# An antibody against the ribonuclease P protein, mutant by mutant

Let's begin with the surface that the antibody covered. On the protein component of ribonuclease P from Bacteroidota, strands bearing aliphatic, aromatic and small polar side chains lay between helices. One helical stretch offered a phenylalanine and a glutamine, while another mixed lysines with nonpolar residues.

Here was the target: MCVKVKNYLYQSNYSTKVPAKFNKQERLCSKKQIDLLFQKGSSTIAFPLKLIYMETELAYVKPCQAMFVVPKRSFKKAHDRNKLKRRMREAYRLNKNALYEALNLKNKKIILSFLFVGKKAEEYKEIETAIILQLKKIEVALKPVK

And here was the starting antibody Fv: VH: QVQLKQSDAELVKPGASVKISCKASGYTDTLAEMHWVKQKPEQGLDWIGYIIIELDYTKYNEKFKDKVTLTADKSSSTASMHLNSLTSEDSAVYFCKREFVVEDYWGQGTTLTVSS VL: DILMTQSHKFMSTSVGDRVSITCKASQDVWKFVAWYQQKPGRSPKVLIYSASNRYTGVPDRFTGSGSGTDFTLTISNVQSEDLTDYFCQQTFGPPTTFGVGTKLELK

Structure prediction before any mutation:
Amino acid sequence: MCVKVKNYLYQSNYSTKVPAKFNKQERLCSKKQIDLLFQKGSSTIAFPLKLIYMETELAYVKPCQAMFVVPKRSFKKAHDRNKLKRRMREAYRLNKNALYEALNLKNKKIILSFLFVGKKAEEYKEIETAIILQLKKIEVALKPVK
Amino acid sequence: QVQLKQSDAELVKPGASVKISCKASGYTDTLAEMHWVKQKPEQGLDWIGYIIIELDYTKYNEKFKDKVTLTADKSSSTASMHLNSLTSEDSAVYFCKREFVVEDYWGQGTTLTVSS
Amino acid sequence: DILMTQSHKFMSTSVGDRVSITCKASQDVWKFVAWYQQKPGRSPKVLIYSASNRYTGVPDRFTGSGSGTDFTLTISNVQSEDLTDYFCQQTFGPPTTFGVGTKLELK
């Protein structure tokens, strides 16, 4: 994908991949919150992913819950959808820490959905680049204007 | 407040190349996307592509990839669209638009006329 | 590419009326549709994003609805300044595509 995106992120200390867990409490599973997210959430795109997010109240210690969506109409076979979801989840797991730090410093909690909007399965590197860019966009969007 | 100022209207001959610029001013986020849109009368709007100025990262509509090159100058917060091998079909109003999350700002448009 | 179809190029109405402009996507775009207003000689102005969310500063008389493939922009209590062009756009993914527009005219 784009060397400049990776170089930008390294220059800003946005982060080396650190092995990290993505446990069940970090999954967005509440139907009420999912419905609200898709109704009222803010969205942004970094092809092949669309990100929807919103600030919310979470009882959980960690500041973020995330979900990963691959539309059935785009990929008829479940195994293909699950493969893409695993790639998206792995890229998020390895790159979420800078966002978590920013959220904790601001005492903010958010819910996220990553939606695959491409027509074909993309390579892991393309999915990871899109995840990293979208996480950085959220981090910047949550900062005060000054 | 973000403002987008586009370069002036152009009258050019077939076969020439042209550069249309879009300068962002006001408080802006460097990860915002600068999109380009073509509008011809009777044909509506065509999305051309976008550039993220800070990253020099581009995504093109395949329809335009051989006609258009998008560039950016980070120091001046200016995005530029280069059109090559102009024909009468390239005569249109071209808009830049800046997107960042829910923020949506449009330039005033640049009219390109390709005439022999 | 996802085709966005506005079935009426022109619609006639009167000041004070309620009018609905429709847009159909050639495939499921979920709620990722935006609506724009454009006056002659001007750049488009976003009215609605994500099918039903009013953009900042847009009057309450503009309402968006729909999901999947069928979308509607409704203008209640039409004002004289509303008699102009309206476009839908799918924002699901690239290439993002627009309807050809509907011109709202005085009856």
């Amino acid at each position: 994908m784009c060397v400049k995106v990776k170089n930008y992120l390294y220059q800003s200390n946005y982060s080396t991949k650190v092995p990290a867990k993505f446990n069940k409490q970090e999954r967005l599973c509440s139907k009420k919150q999912i419905d609200l997210l898709f109704q009222k959430g803010s969205s942004t795109i970094a092809f092949p992913l669309k990100l929807i997010y919103m600030e919310t109240e979470l009882a959980y210690v960690k500041p973020c819950q995330a979900m990963f969506v691959v539309p059935k109409r785009s990929f008829k076979k479940a195994h293909d959808r699950n493969k893409l979801k695993r790639r998206m989840r792995e890229a998020y797991r390895l790159n979420k820490n800078a966002l978590y730090e920013a959220l904790n410093l601001k005492n903010k909690k958010i819910i996220l959905s990553f939606l695959f909007v491409g027509k074909k399965a993309e390579e892991y590197k393309e999915i990871e680049t899109a995840i990293i860019l979208q996480l950085k966009k959220i981090e910047v969007a949550l900062k005060p204007v000054k | 407040q973000v403002q987008l100022k586009q370069s002036d209207a152009e009258l050019v001959k077939p076969g020439a190349s042209v550069k249309i610029s879009c300068k962002a001013s006001g408080y802006t986020d460097t990860l915002a996307e600068m999109h380009w849109v073509k509008q011809k009368p009777e044909q509506g709007l065509d999305w051309i592509g976008y550039i993220i100025i800070e990253l020099d990262y581009t995504k093109y509509n395949e329809k335009f990839k051989d006609k258009v090159t998008l560039t950016a100058d980070k120091s001046s917060s200016t995005a530029s669209m280069h059109l090559n091998s102009l024909t009468s079909e390239d005569s249109a109003v071209y808009f830049c638009k800046r997107e960042f999350v829910v923020e949506d700002y449009w330039g005033q448009g640049t009219t390109l006329t390709v005439s022999s | 590419d996802i085709l966005m179809t506005q079935s009426h190029k022109f619609m006639s109405t009167s000041v004070g009326d309620r009018v609905s402009i429709t847009c159909k996507a050639s495939q499921d775009v979920w709620k990722f549709v935006a609506w724009y207003q454009q006056k002659p000689g001007r750049s488009p102005k976003v009215l609605i994003y994500s099918a039903s969310n009013r953009y900042t500063g847009v009057p309450d008389r503009f309402t968006g609805s729909g999901s999947g493939t069928d979308f509607t922009l409704t203008i209640s209590n039409v004002q004289s300044e509303d008699l102009t062009d309206y476009f839908c756009q799918q924002t699901f993914g690239p290439p993002t595509t627009f309807g050809v527009g509907t011109k709202l005219e005085l009856k």

Every structure and outcome came from computation, and none was measured in an experiment. I'll mark antibody residues as heavy or light, numbered sequentially along each chain.

At the outset, heavy L31 and F100 rested on the helix around target K137, while light W30 and F32 lay near target L115. A script chose the mutations, and each mutant was compared with the parent sequence, meaning the best design up to that point.

## 1. Light G93→L

We start in CDR-L3, where light G93 only grazed target I45. With leucine there, the mutant was predicted to bind far worse, and it was dropped.

No reliable bound arrangement emerged, so I have no new contacts to describe. Glycine needs little room and permits unusual backbone angles, and the loop may have depended on either property.

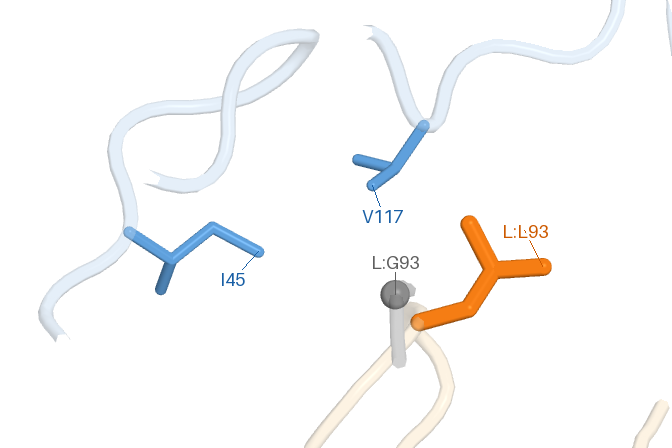
Light G93→L is shown near target I45 and V117, with the old residue in gray, the new side chain in orange and the target residues in blue. These views use one predicted model apiece and draw its polar contacts as dashes; some don't hold up in repeat predictions, and the text doesn't count them.

## 2. Heavy E33→A

Heavy E33, in CDR-H1, formed a salt bridge with target K137. When it became alanine, predicted affinity fell sharply, so the glutamate stayed.

This complex could not be modelled with confidence either. Alanine has neither the reach nor the charge to pair with a lysine, which suggests that the salt bridge helped anchor the heavy chain.

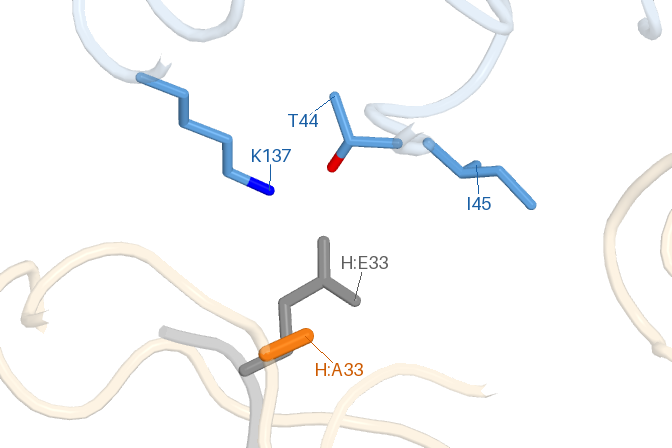
Heavy E33→A is shown with target T44, I45 and K137.

## 3. Light K31→N

Over in CDR-L1, light K31 made a hydrogen bond to target Q39. Asparagine left predicted affinity about where it was, and the parent sequence stood.

The new residue bonded to the backbone of target F38 instead. Apparently one polar contact had been traded for another of similar value.

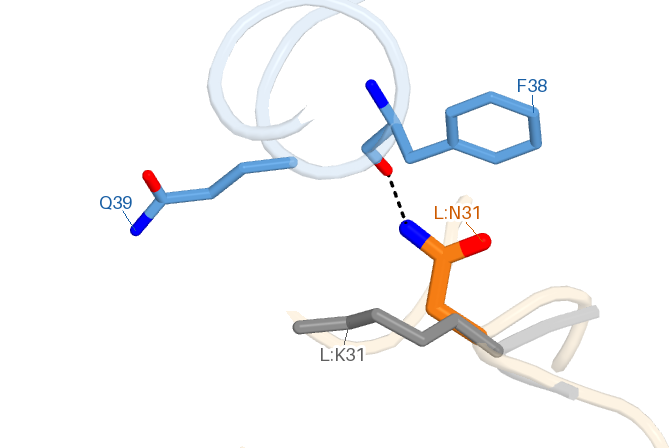
Light K31→N is shown beside target F38 and Q39.

## 4. Heavy Y57→H and light F92→Y

Here two mutations came together. Heavy Y57 in CDR-H2 lay against target M1 and V5, and light F92 in CDR-L3 against target V117. The pair was predicted to strengthen binding, and both entered the parent sequence.

Light Y92 now reached target L115 as well as V117. Heavy H57 merely brushed target M1, heavy E54 left target Y8, and heavy D56 lost its salt bridge to target K4. Broader packing on the strands may have outweighed those losses, but we can't credit either mutation alone.

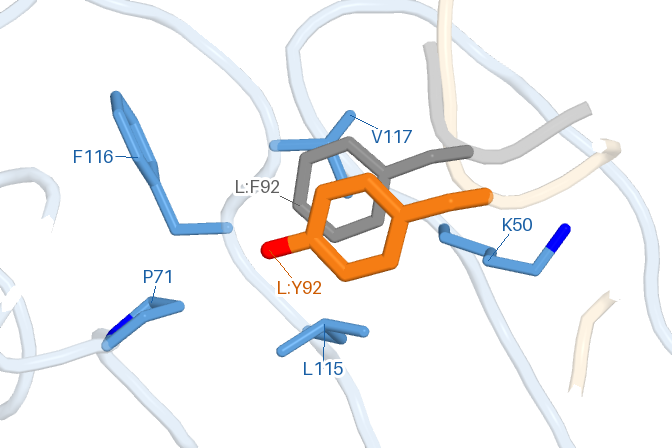
Light F92→Y is shown among target K50, P71, L115, F116 and V117.

## 5. Light F32→H

In this parent sequence, light F32 of CDR-L1 nestled against target F38, K50 and I52. The histidine mutant was expected to be a much weaker binder and was set aside.

The antibody sat differently on the target, with light H32 against target S43, T44 and I45. A smaller, more polar ring was probably a poor match for the nonpolar patch that phenylalanine had covered.

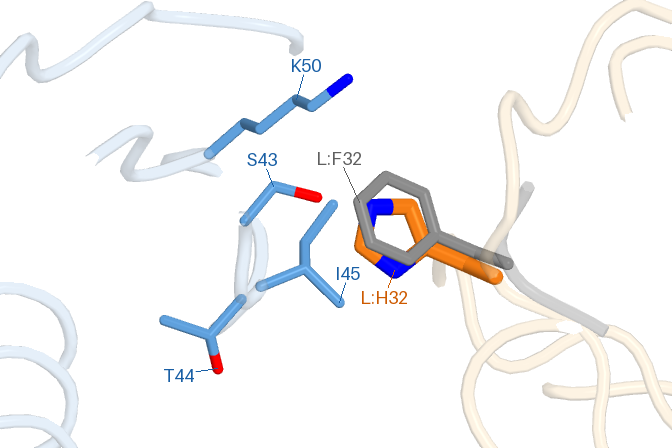
Light F32→H is shown with target S43, T44, I45 and K50, the previous antibody being superimposed on the new arrangement.

## 6. Light N53→Y

Light N53, in CDR-L2, hydrogen-bonded to target K40 and to the backbone of target Q39. With tyrosine, predicted affinity decreased, and asparagine was retained.

The tyrosine leaned on target K40 and bonded to its backbone, giving up the bond to target Q39. Perhaps a bulky, rigid ring fitted this polar edge less comfortably.

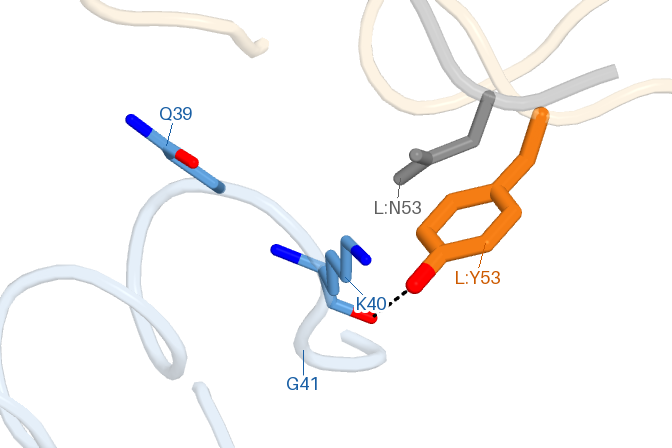
Light N53→Y is shown next to target Q39, K40 and G41.

## 7. Heavy D29→N

Back in CDR-H1, heavy D29 rested on target V140. Asparagine, similar in shape but uncharged, was predicted to bind better and was carried forward.

It rested on the same valine, so the contacts didn't explain the gain. One possibility is that a neutral amide costs less than a carboxylate to shield from water beside a hydrophobic side chain.

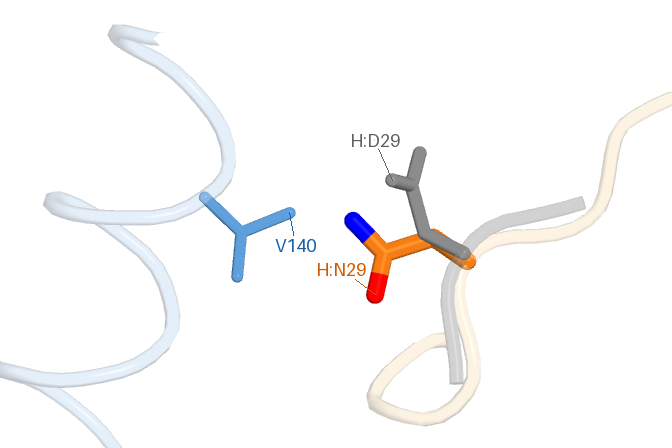
Heavy D29→N is shown beside target V140.

## 8. Heavy F100→L

Now to CDR-H3, where heavy F100 covered target K137, V140 and A141. Leucine made no clear difference to predicted affinity, and the parent sequence kept its phenylalanine.

Yet the leucine held no lasting contact with the target. The ring's contacts may therefore have been worth less than their appearance suggested.

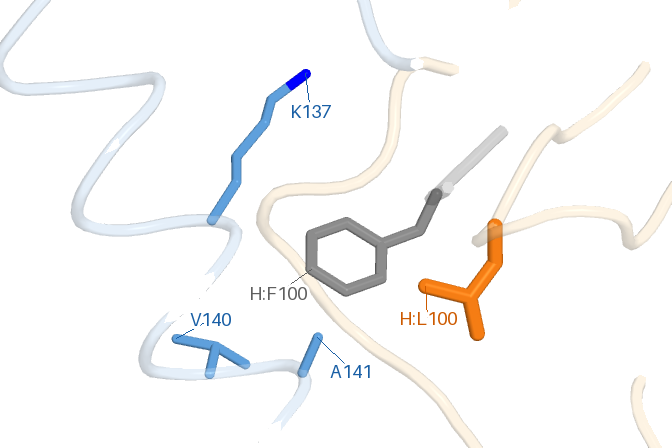
Heavy F100→L is shown with target K137, V140 and A141.

## 9. Light Y92→Q and light G93→L

By now light Y92 hydrogen-bonded to target R73 and lay against target R73, L115 and V117, while light G93 just skimmed that valine. Changing them to glutamine and leucine was predicted to weaken binding greatly, and neither was kept.

Light Q92 made only glancing contact with target K50, R73 and V117. Light L93 did settle on target V117, and heavy E33 gained a bond to the backbone of target I45. Losing the ring may have hurt, but the leucine had already been damaging alone, so we can't assign the blame to glutamine.

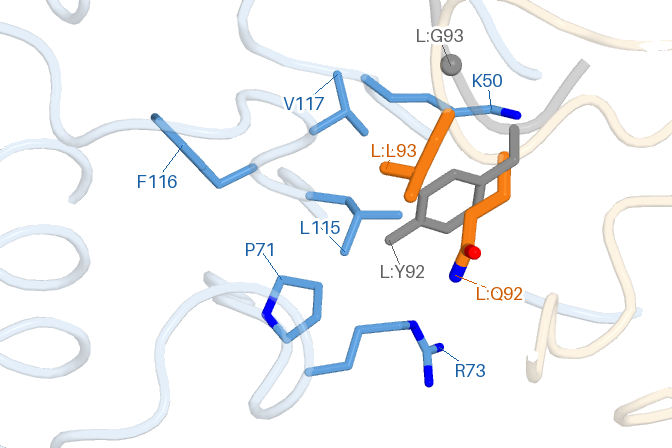
Light Y92→Q and G93→L are shown among target K50, P71, R73, L115, F116 and V117.

## 10. Light Y92→F

This mutation removed only the hydroxyl from light Y92, the residue that bonded to target R73 and also covered target L115 and V117. The mutant was predicted to bind about equally well, and tyrosine remained.

Phenylalanine lost the hydrogen bond but preserved the packing, so the ring probably mattered more than the hydroxyl. That should also make us wary of crediting tyrosine for the gain in mutant 4.

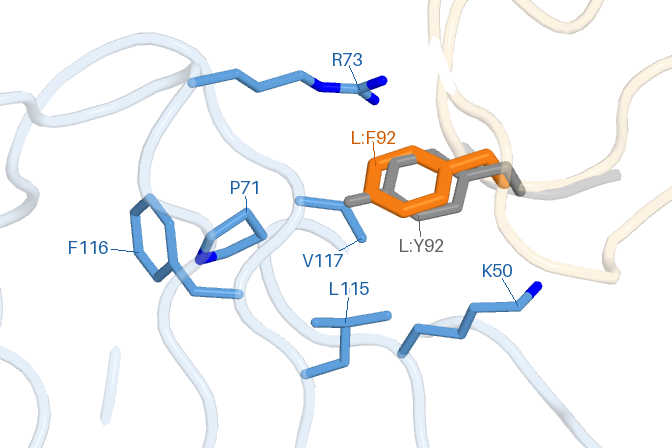
Light Y92→F is shown with target K50, P71, R73, L115, F116 and V117.

## 11. Heavy I52→L and heavy H57→P

In CDR-H2, heavy I52 scarcely reached target L133, and heavy H57 scarcely reached target F47. With leucine and proline in their places, predicted affinity held roughly steady, and the parent sequence was unchanged.

Heavy L52 sat against target L133, whereas heavy P57 had no persistent partner. Both effects may have been small, or they may have cancelled.

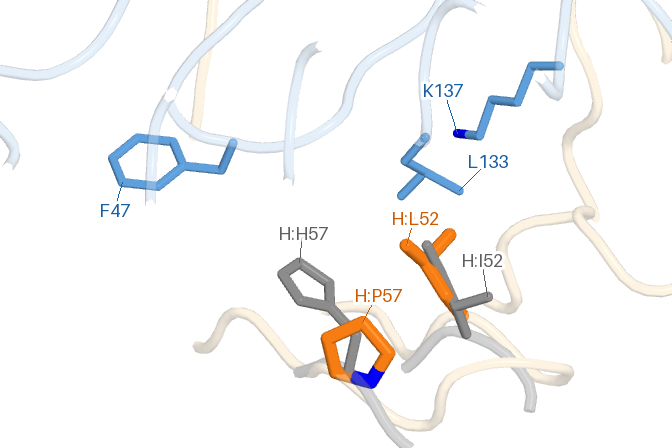
Heavy I52→L and H57→P are shown near target F47, L133 and K137.

## 12. Heavy L55→F and light P95→W

Heavy L55 in CDR-H2 touched target L133, while light P95 in CDR-L3 had no regular contact with the target. With both made aromatic, the mutant was expected to be a weaker binder and went no further.

Heavy F55 stayed on target L133, and light W95 reached target K119. Elsewhere, heavy L31 picked up target V140 and light Q27 picked up target R73, but light Y92 lost both its bond and its packing with that arginine. Replacing proline may have reshaped CDR-L3, although neither mutation was tried alone.

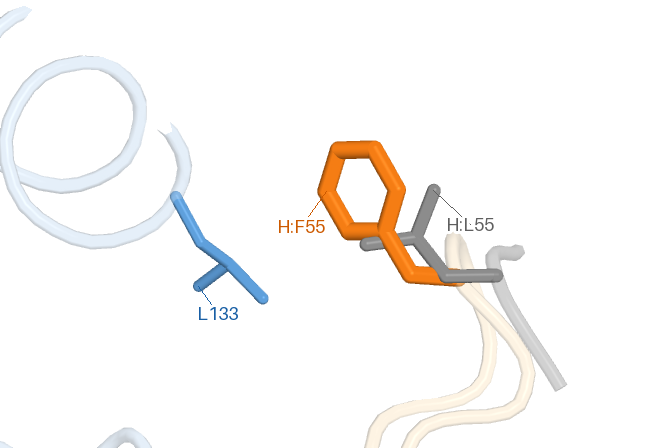
Heavy L55→F is shown beside target L133.

## 13. Light T91→Q

Light T91, also in CDR-L3, used its backbone to hydrogen-bond to target K50. Glutamine was predicted to leave binding much the same and was not adopted.

The bond survived, plausibly because it needed no particular side chain. Meanwhile, light Q27 came to rest on target R73, and light D28 lost its backbone bond to that residue.

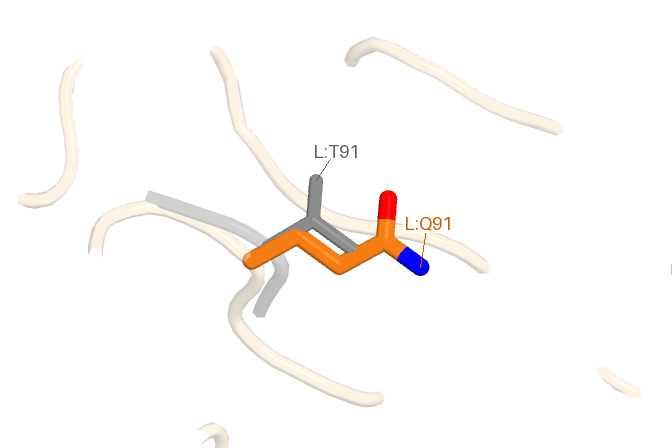
Light T91→Q is shown with no target residue near enough to be drawn.

## 14. Heavy V101→F

Heavy V101 in CDR-H3 touched target S42 and Y53. With phenylalanine, predicted affinity rose sharply, and this mutant became the parent sequence.

The ring kept those partners and added target S43, T44 and L51 on the strands, along with target K137, I138 and A141 on the helix. It seems to have filled a hollow between strands and helix that valine was too small to occupy.

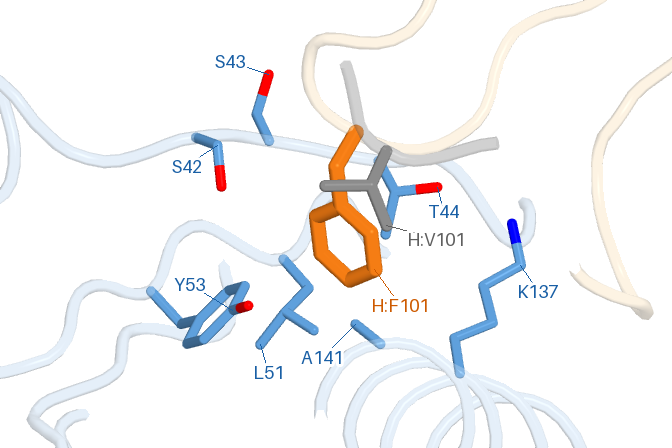
Heavy V101→F is shown among target S42, S43, T44, L51, Y53, K137 and A141.

## 15. Light N53→R

We return to light N53, still bonded to the backbone of target Q39. With arginine, predicted affinity was essentially unchanged, so asparagine stayed.

Arginine lay against target K40 and bonded to its backbone, while heavy V102 lost touch with target S42. Tyrosine had made the same local contacts and fared worse, so those contacts didn't explain the difference. A flexible, polar side chain may simply have been easier to accommodate.

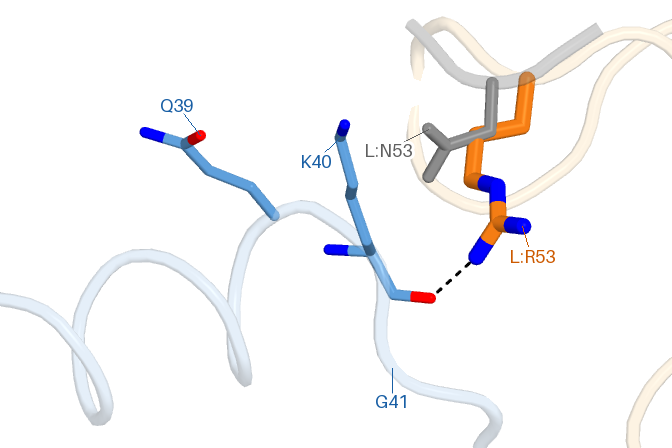
Light N53→R is shown next to target Q39, K40 and G41.

## The resulting design and its lessons

The best design overall was mutant 14, which carried heavy D29→N, Y57→H and V101→F together with light F92→Y. It was predicted to bind far better than the starting antibody.

Here was its sequence: VH: QVQLKQSDAELVKPGASVKISCKASGYTNTLAEMHWVKQKPEQGLDWIGYIIIELDHTKYNEKFKDKVTLTADKSSSTASMHLNSLTSEDSAVYFCKREFFVEDYWGQGTTLTVSS VL: DILMTQSHKFMSTSVGDRVSITCKASQDVWKFVAWYQQKPGRSPKVLIYSASNRYTGVPDRFTGSGSGTDFTLTISNVQSEDLTDYFCQQTYGPPTTFGVGTKLELK

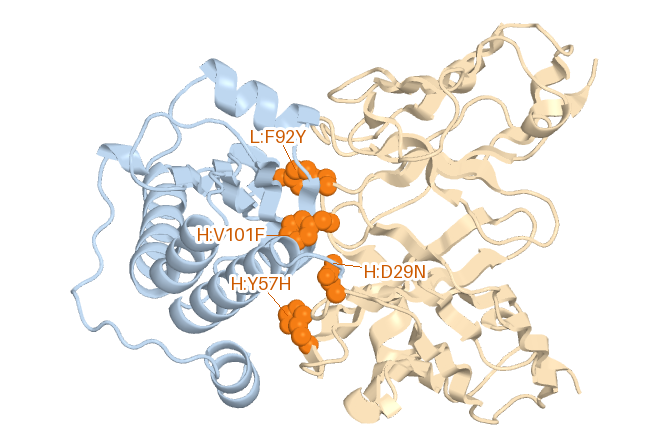
The whole final complex is shown with the target in pale blue, the antibody in pale orange and the mutated side chains as orange spheres.

So what did this target want? The predictions favored a large aromatic side chain at heavy 101, spanning strands and helix, and a glutamate at heavy 33 to pair with target K137. At heavy 29, beside target V140, they preferred a neutral amide to an acid. On the light chain, they favored phenylalanine at 32 against target F38, K50 and I52, glycine at 93, and probably an aromatic ring at 92 over target L115 and V117.

Light 31, light 91 and heavy 100 each tolerated the substitution tried, and light 53 accepted either asparagine or arginine. The predictions argued against alanine at heavy 33, histidine at light 32, leucine at light 93, tyrosine at light 53, and the pairing of heavy F55 with light W95. New contacts alone guaranteed nothing, and the largest predicted gain came from a ring that extended the packing while the surrounding anchors stayed in place.